# Shaping a nanobody against a LexA DNA-binding domain

The target is a bacterial protein containing a LexA repressor DNA-binding domain. The site is a mostly helical surface with an adjoining loop.

Target sequence: MDPLTEKQAACLQAIKTFHRIHGYAPSQSDLMRALGRNHKRSIQQTLAILKRKGAVDWAPGVARSIRAID

Starting nanobody: QVQLVESGGGLVQAGGSLRLACIASGRTSGINAMAWFRQAPGKEREFVAAIGWNDGSTYYGESVKGRFTISRDNAKNTVYLQMNRLKPEDTAVYFCAAQRFFFPGYVDPELILFWGQGTQVTVSS

This is the structural model for those sequences.
């Protein structure tokens, strides 16, 4: 897997930590709040990069389906 | 590296008020929430209050809800804890903490990036 930047690694860790705490996947709004981001586009861009690098996946059009790839 | 410095602790009579401050210095990028914890002698650290770094949302521990208020002054990189109607049971060392992630309603000491040194609050009857 390609190396993650610090920002990308933080987002991945937020996804994993949210899952561990709540038992379900975070929404994009949950990730914005967790990471202090003010624009949904910023989260969407980071998620796209994480998916391209093989770190996460999700079901298109399905809410709360983001998961870390082990 | 971030340094957190608490101030405002001291001795106060029951029913009184104190205002704690926590000044964050250094590189704060990556901190998304600030929190207060407290630890009484012989007890584990207890969550007191948290505030989201960017949106200012607040959350409180059940034992302090309605009496304590957390706030932030962005211009001074300072977080405050206003403690009203203090009880002897509030006696503890109060710690400021910086968290990596802001998860509303959830605060885990293991998610803390940096701890302050603590400030003693003593409430006499």
């Amino acid at each position: 897997m390609d190396p993650l930047t610090e920002k990308q690694a933080a987002c991945l860790q937020a996804i994993k930590t949210f899952h561990r705490i709540h038992g379900y996947a975070p929404s994009q709004s949950d990730l914005m709040r967790a990471l202090g981001r003010n624009h949904k586009r910023s989260i969407q861009q980071t998620l796209a990069i994480l998916k391209r690098k093989g770190a996460v996946d999700w079901a298109p059009g399905v809410a709360r389906s983001i998961r870390a790839i082990d | 590296q971030v340094q957190l410095v608490e101030s405002g602790g001291g001795l106060v009579q029951a029913g009184g008020s104190l205002r704690l401050a926590c000044i964050a210095s250094g590189r704060t990028s990556g901190i998304n929430a600030m929190a207060w914890f407290r630890q009484a002698p012989g007890k584990e650290r207890e969550f007191v209050a948290a505030i989201g770094w960017n949106d200012g949302s607040t959350y409180y521990g059940e034992s302090v809800k309605g009496r304590f208020t957390i706030s932030r002054d962005n211009a001074k990189n300072t977080v405050y804890l206003q403690m009203n109607r203090l009880k002897p049971e509030d006696t503890a060392v109060y710690f400021c903490a910086a968290q990596r992630f802001f998860f509303p309603g959830y605060v885990d000491p293991e998610l803390i990036l940096f701890w302050g040194q603590g400030t003693q609050v003593t409430v006499s009857s």

All structures and outcomes here reflect a computer prediction of the interface, not a laboratory measurement. Numbering is sequential along each chain, rather than by an antibody scheme, and residues belong to the binder unless marked as the target's. The starting nanobody serves as the current lead until a variant surpasses it.

## Round 1

Q: In CDR3, R100 hydrogen-bonds to target Q13, while G105 has no steady contact. What does R100Y/G105D do?

A: It is inferior by the score and is dropped. No reliable pose emerges. Tyrosine may be unable to reproduce arginine's hydrogen bond, but either swap could be responsible.

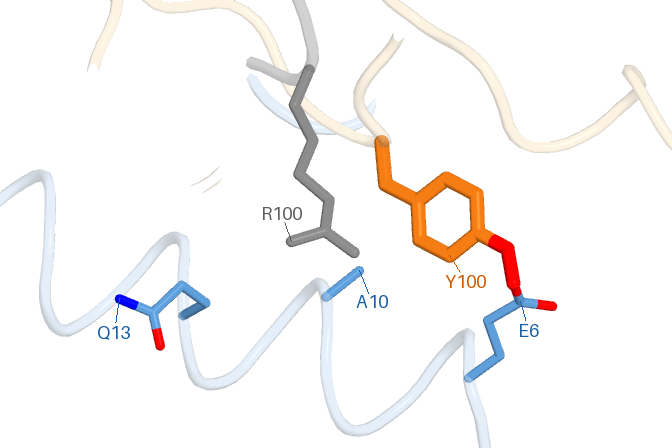
R100Y is shown near target E6, A10 and Q13, with the old side chain gray, the new one orange and target residues blue. Dashes in these pictures mark polar contacts in a single prediction; the discussion ignores those that don't recur across predictions.

## Round 2

Q: Y106 in CDR3 rests against target I21, while G105 and CDR1's G30 lack steady contacts. How does G30S/G105D/Y106S fare?

A: Superior by the score, it becomes the current lead. S106 only grazes target I21, D105 brushes target H22, and S30 stays free. F103 gains packing against target H22, so the loop may settle more favorably. Since D105 is tolerated here, R100Y looks the likelier problem in round 1.

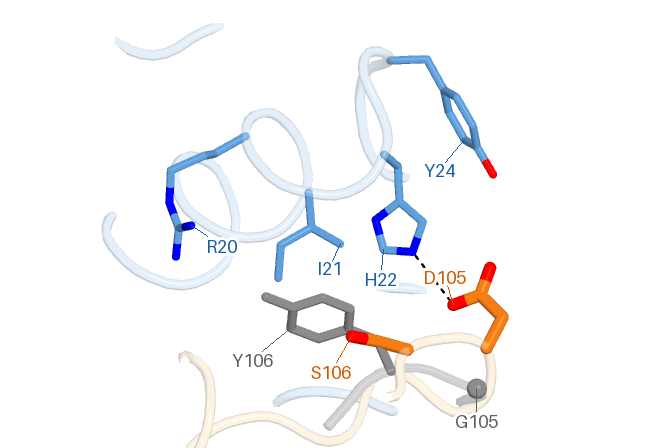
Y106S and G105D are shown with target R20, I21, H22 and Y24.

## Round 3

Q: F103 in CDR3 nestles among target T17, F18, I21, H22 and A34, and D55 in CDR2 grazes target R33. What follows from D55S/F103L?

A: The variant is far inferior by the score and cannot be placed with confidence. Leucine is still hydrophobic, but probably covers this broad patch less well than a flat ring.

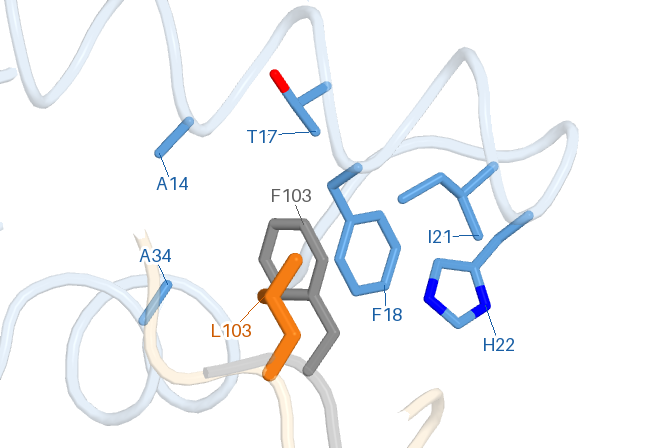
F103L is shown among target T17, F18, I21, H22 and A34.

## Round 4

Q: N32 in CDR1 lies against target A34 and L35 and hydrogen-bonds to that alanine's backbone. D105 brushes target H22. What about N32S/D105E?

A: By the score, this pair is inferior. S32 keeps the hydrogen bond but loses the packing, and E105 has no steady contact. Asparagine's extra bulk may therefore matter alongside its polarity.

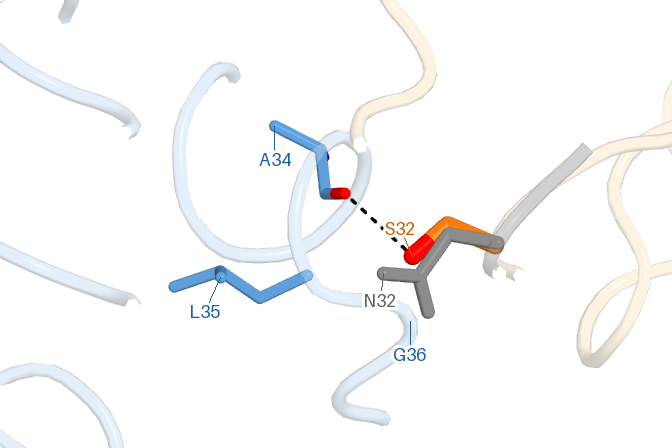
N32S appears beside target A34, L35 and G36.

## Round 5

Q: F102 in CDR3 leans on target R33 and shares a backbone hydrogen bond with target A34. F103 covers the patch around target F18, and S106 grazes target I21. How does F102K/F103W/S106T compare?

A: It is far inferior by the score, with no dependable pose. Lysine may be repelled by target R33, and tryptophan may overfill the patch.

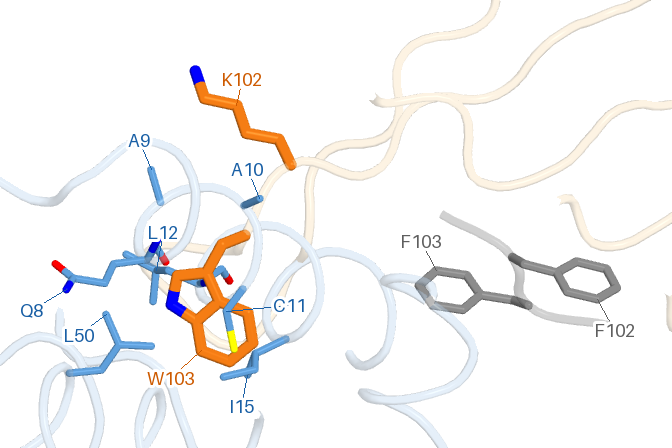
F103W and F102K are laid onto the earlier pose, with target residues including A10, C11, L12 and I15.

## Round 6

Q: N54 in CDR2 touches target G36 and hydrogen-bonds to its backbone. D55 and S106 skim target R33 and I21, respectively. What does N54D/D55E/S106I bring?

A: The result is far inferior by the score, and its placement is uncertain. Aspartate lacks asparagine's amide donor, so it may forfeit the bond to the target's loop.

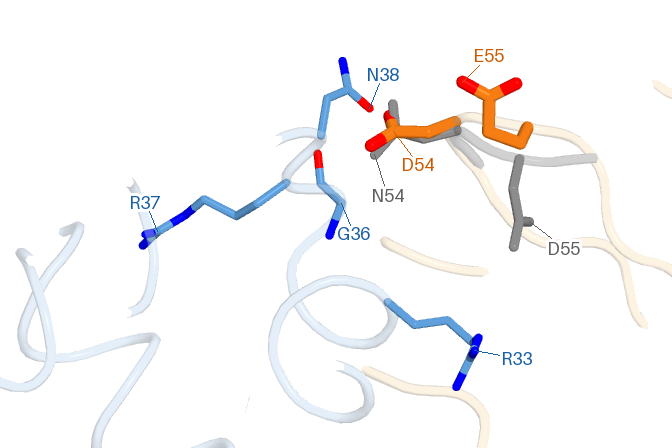
N54D and D55E are laid onto the earlier pose near target R33, G36, R37 and N38.

## Round 7

Q: N54 bonds to target G36, whereas Q99 and L113 in CDR3 have no steady target partner. What happens with N54S/Q99F/L113S?

A: The score marks it as far inferior, and no trustworthy pose is found. Serine may be too short for the bond, or the other swaps may disturb the base of CDR3.

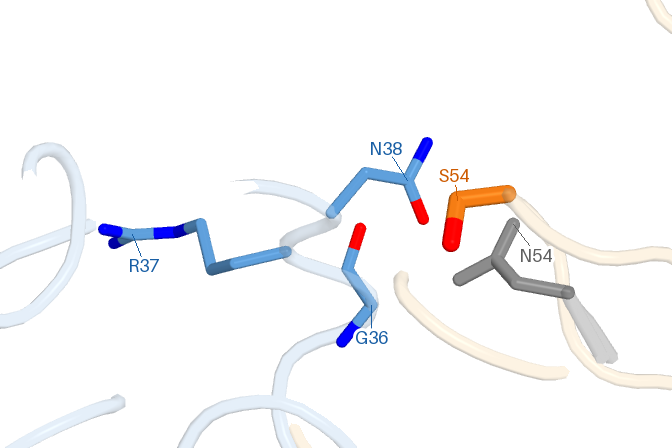
N54S is shown with target G36, R37 and N38.

## Round 8

Q: R100 now only brushes target Q13 and A34, and P104 in CDR3 sits against target R33. How does R100N/P104Y do?

A: It proves far inferior by the score, without a convincing pose. Proline restricts the backbone, so replacing it may loosen the turn that presents F102 and F103. Losing arginine could also contribute.

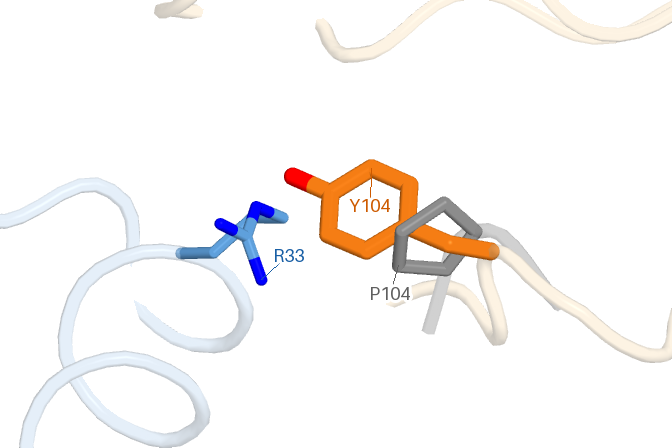
P104Y is laid onto the earlier pose beside target R33.

## Round 9

Q: N54 bonds to target G36, F103 lies on the patch around target F18, and S106 skims target I21. Where does N54D/F103I/S106Y land?

A: Far inferior by the score, it has no reliable placement. Plausible costs are the missing amide donor and isoleucine's branched shape in place of a ring.

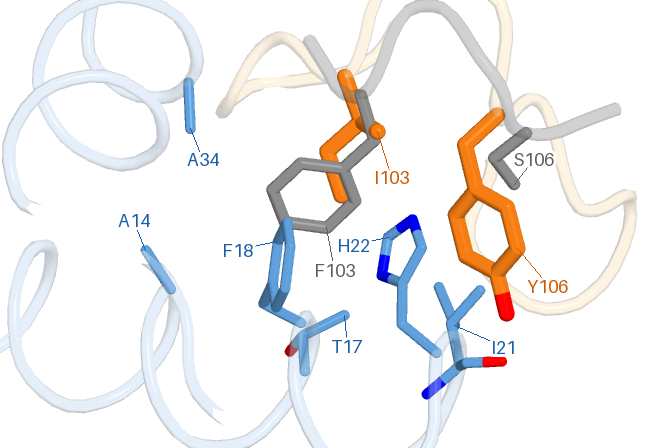
F103I and S106Y are laid onto the earlier pose near target T17, F18, I21 and H22.

## Round 10

Q: Neither T58 in CDR2 nor I112 in CDR3 touches the target steadily. What comes of T58A/I112V?

A: The pair is superior by the score and is carried forward in the current lead. Neither smaller side chain makes a steady contact, so the contacts do not explain the gain.

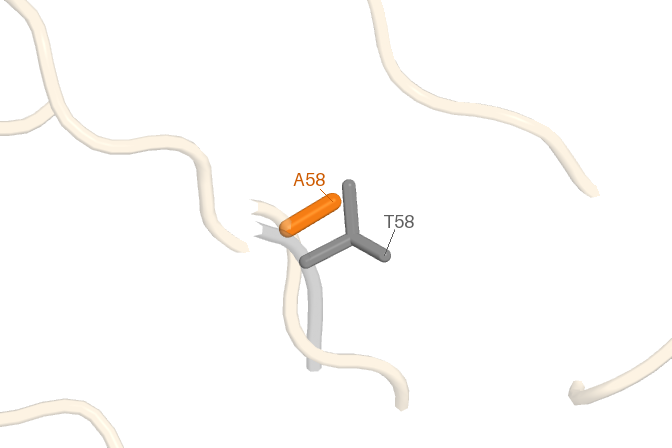
T58A is shown with no target residue close enough to draw.

## Round 11

Q: F102 and P104 both lie against target R33, and E110 in CDR3 forms a salt bridge with target R20. What is the effect of F102V/P104R/E110K?

A: This design is far inferior by the score, and its pose is unresolved. It removes a ring and adds positive charges at positions facing target arginines, which probably trades attraction for repulsion.

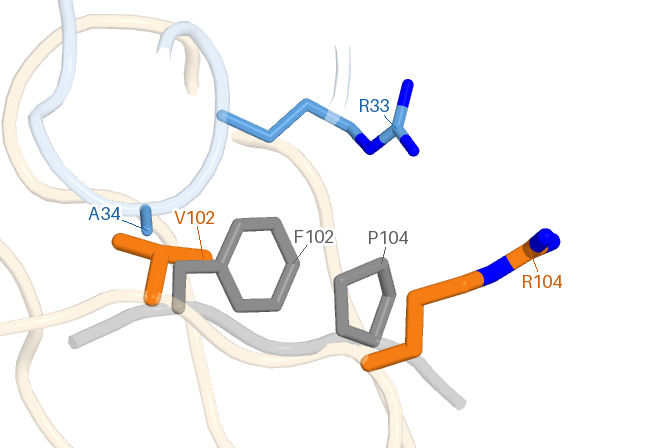
F102V and P104R appear with target R33 and A34.

## Round 12

Q: A33 in CDR1 has no steady contact, and N54 rests on target G36. How does A33V/N54G turn out?

A: It comes out inferior by the score. V33 grazes target A34 and F101 gains contact with target A10, but G54 loses the target's loop and E110 loses its salt bridge to target R20. The losses seem to outweigh the gains.

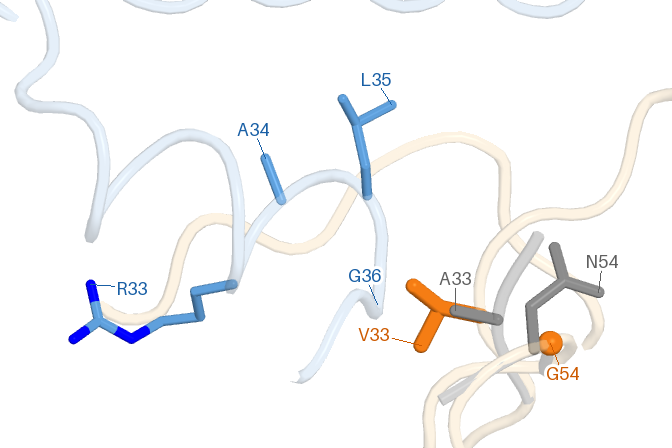
N54G and A33V are shown near target R33 through G36, with the old binder laid onto the new pose.

## Round 13

Q: F101 in CDR3 fits against target Q13, A14, T17 and L35, while R100 skims target Q13 and A34. What does R100Y/F101M yield?

A: By the score it is far inferior, and no firm pose results. Flexible methionine may fill the space less well than phenylalanine, though R100Y is already suspect.

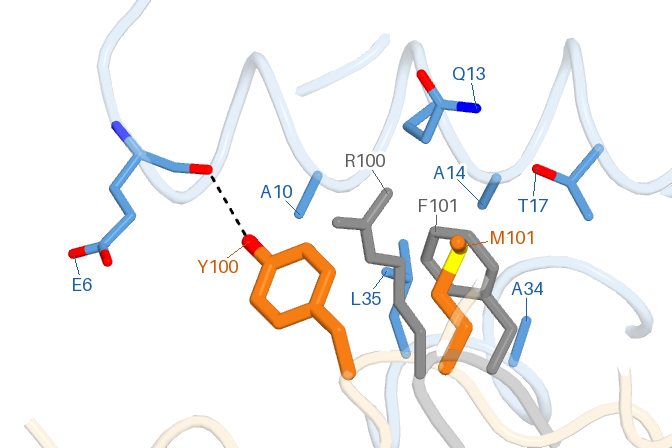
F101M and R100Y are shown with target A10, Q13, A14, T17 and L35.

## Round 14

Q: F101 and F103 occupy neighboring patches that share target T17, and S106 brushes target I21 and H22. What about F101W/F103Y/S106T?

A: The combination is far inferior by the score and lacks a credible pose. Being aromatic may not suffice, since a larger ring or an added hydroxyl could fit these largely nonpolar patches poorly.

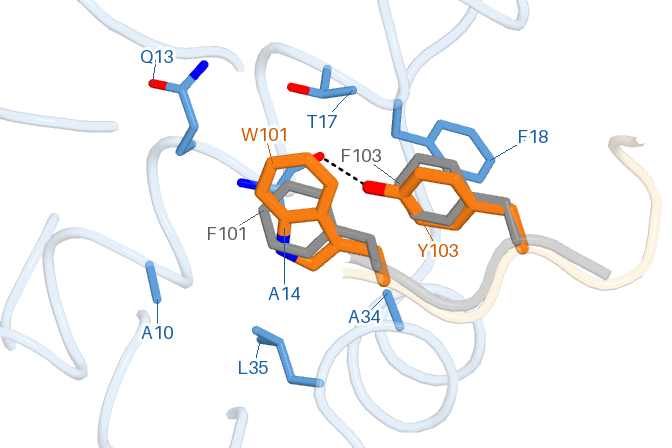
F103Y and F101W appear among target Q13, A14, T17, F18, A34 and L35.

## Round 15

Q: R27 in CDR1 makes no steady contact, and L111 in CDR3 presses on target I21. How does R27N/L111V fare?

A: It is far superior by the score and becomes the current lead. N27 stays free, and V111 lightly touches target T17 and I21. N54 regains its bond to the target G36 backbone, Y59 in CDR2 meets target R33, and F102 adds packing on target A34. F103 gives up target H22, and E110 loses its salt bridge. The smaller valine may let the binder reseat, although neither swap is tested alone.

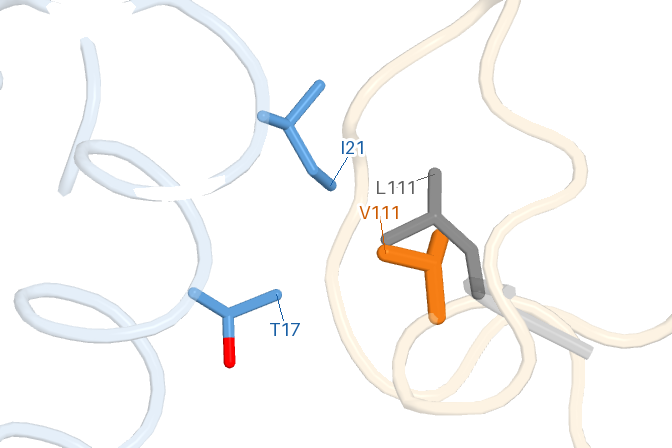
L111V is shown beside target T17 and I21.

## Round 16

Q: N27 has no steady partner, R100 grazes target A10, Q13 and A34, and E110 skims target Q13, T17 and R20. What follows from N27R/R100Y/E110S?

A: The variant is far inferior by the score, with uncertain placement. Removing a negative charge near target R20 may hurt, but so may R100Y or the return to R27.

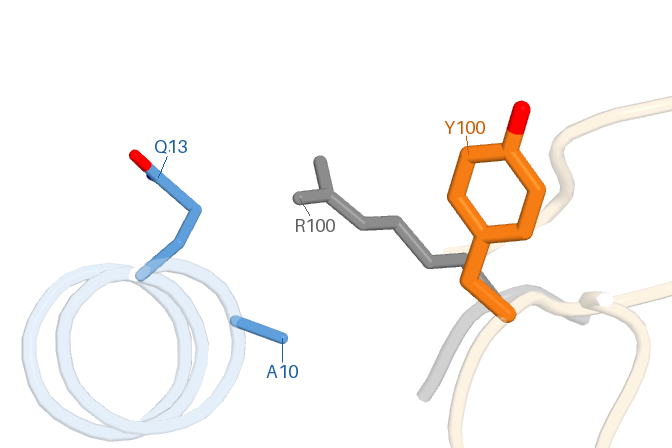
R100Y is laid onto the earlier pose near target A10 and Q13.

## Round 17

Q: G52 and S57 in CDR2 lack steady contacts, and R100 brushes target A10, Q13 and A34. What does G52F/S57R/R100Y do?

A: The score rates it far inferior. The pose shifts, with F52 against target R33 through G36, Y100 against target A10 and R57 grazing target N38. Other contacts appear, including a hydrogen bond from S106 to target H22, but Y59 and F102 lose their packing. The bulky F52 may displace them from target R33.

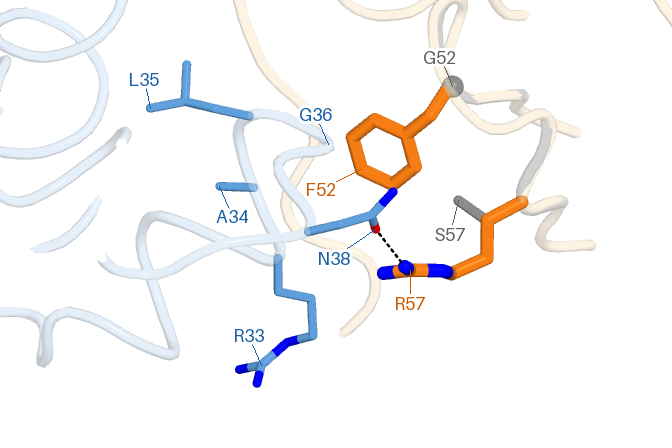
G52F and S57R are shown near target R33 through G36 and N38, with the old binder laid onto the new pose.

## Round 18

Q: S57 has no steady contact, R100 skims target A10, Q13 and A34, and V111 brushes target T17 and I21. How does S57R/R100Y/V111L compare?

A: It is far inferior by the score and cannot be positioned reliably. Restoring leucine may undo round 15's fit, though the other swaps also recur in inferior designs.

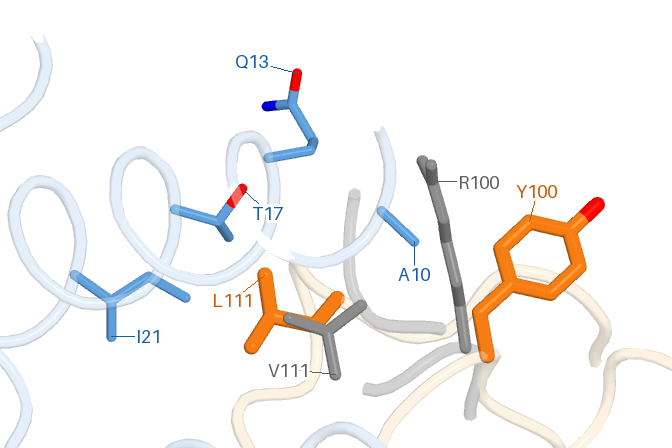
R100Y and V111L are laid onto the earlier pose with target A10, Q13, T17 and I21.

## Round 19

Q: N32 touches target L35, while D108 in CDR3 forms a salt bridge with target R20 and rests on target I21. What happens with N32E/D108F?

A: This pair is far inferior by the score. Both new residues keep the packing, but F108 cannot form the salt bridge, and F101 loses its packing on target T17. E110 pairs with target R20 instead, apparently without making up the loss.

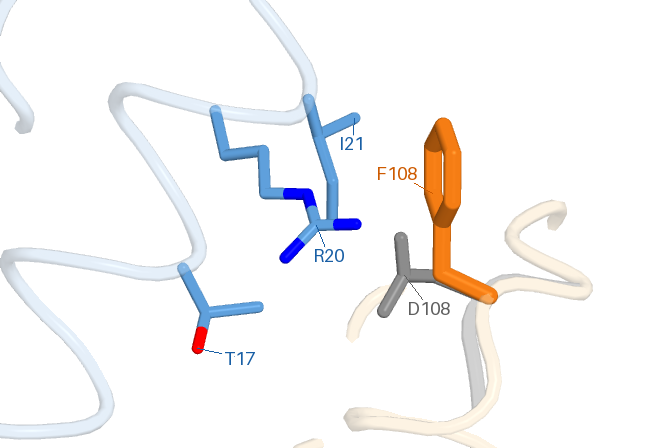
D108F is shown with target T17, R20 and I21.

## The final design

The best design comes from round 15 and carries R27N/G30S/T58A/G105D/Y106S/L111V/I112V. It is far superior to the start by the score, and its interface is predicted with confidence.

Final sequence: QVQLVESGGGLVQAGGSLRLACIASGNTSSINAMAWFRQAPGKEREFVAAIGWNDGSAYYGESVKGRFTISRDNAKNTVYLQMNRLKPEDTAVYFCAAQRFFFPDSVDPEVVLFWGQGTQVTVSS

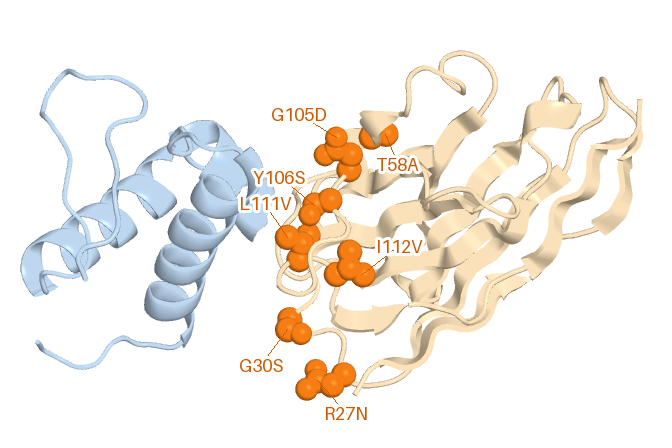
The final complex shows the target in pale blue and the binder in pale orange, with side chains that differ from the start as orange spheres.

## What this target wants

The predictions favor three phenylalanines at the center: F101 against target Q13, A14, T17 and L35, F102 against target R33 and A34 with backbone hydrogen bonding, and F103 against target T17, F18, I21 and A34. Around them, they favor N32 packing on target L35, the N54 amide bonding to target G36, the Y59 ring on target R33, and acidic D108 facing target R20.

The predicted gains accompany changes outside this core, including smaller side chains at 58, 106, 111 and 112. Swaps always come in groups, so individual preferences remain inferences. The predictions disfavor replacing the phenylalanines, N54, R100 or P104, adding bulk at 52, removing the acid at 108, and pointing positive charges at target R20 or R33.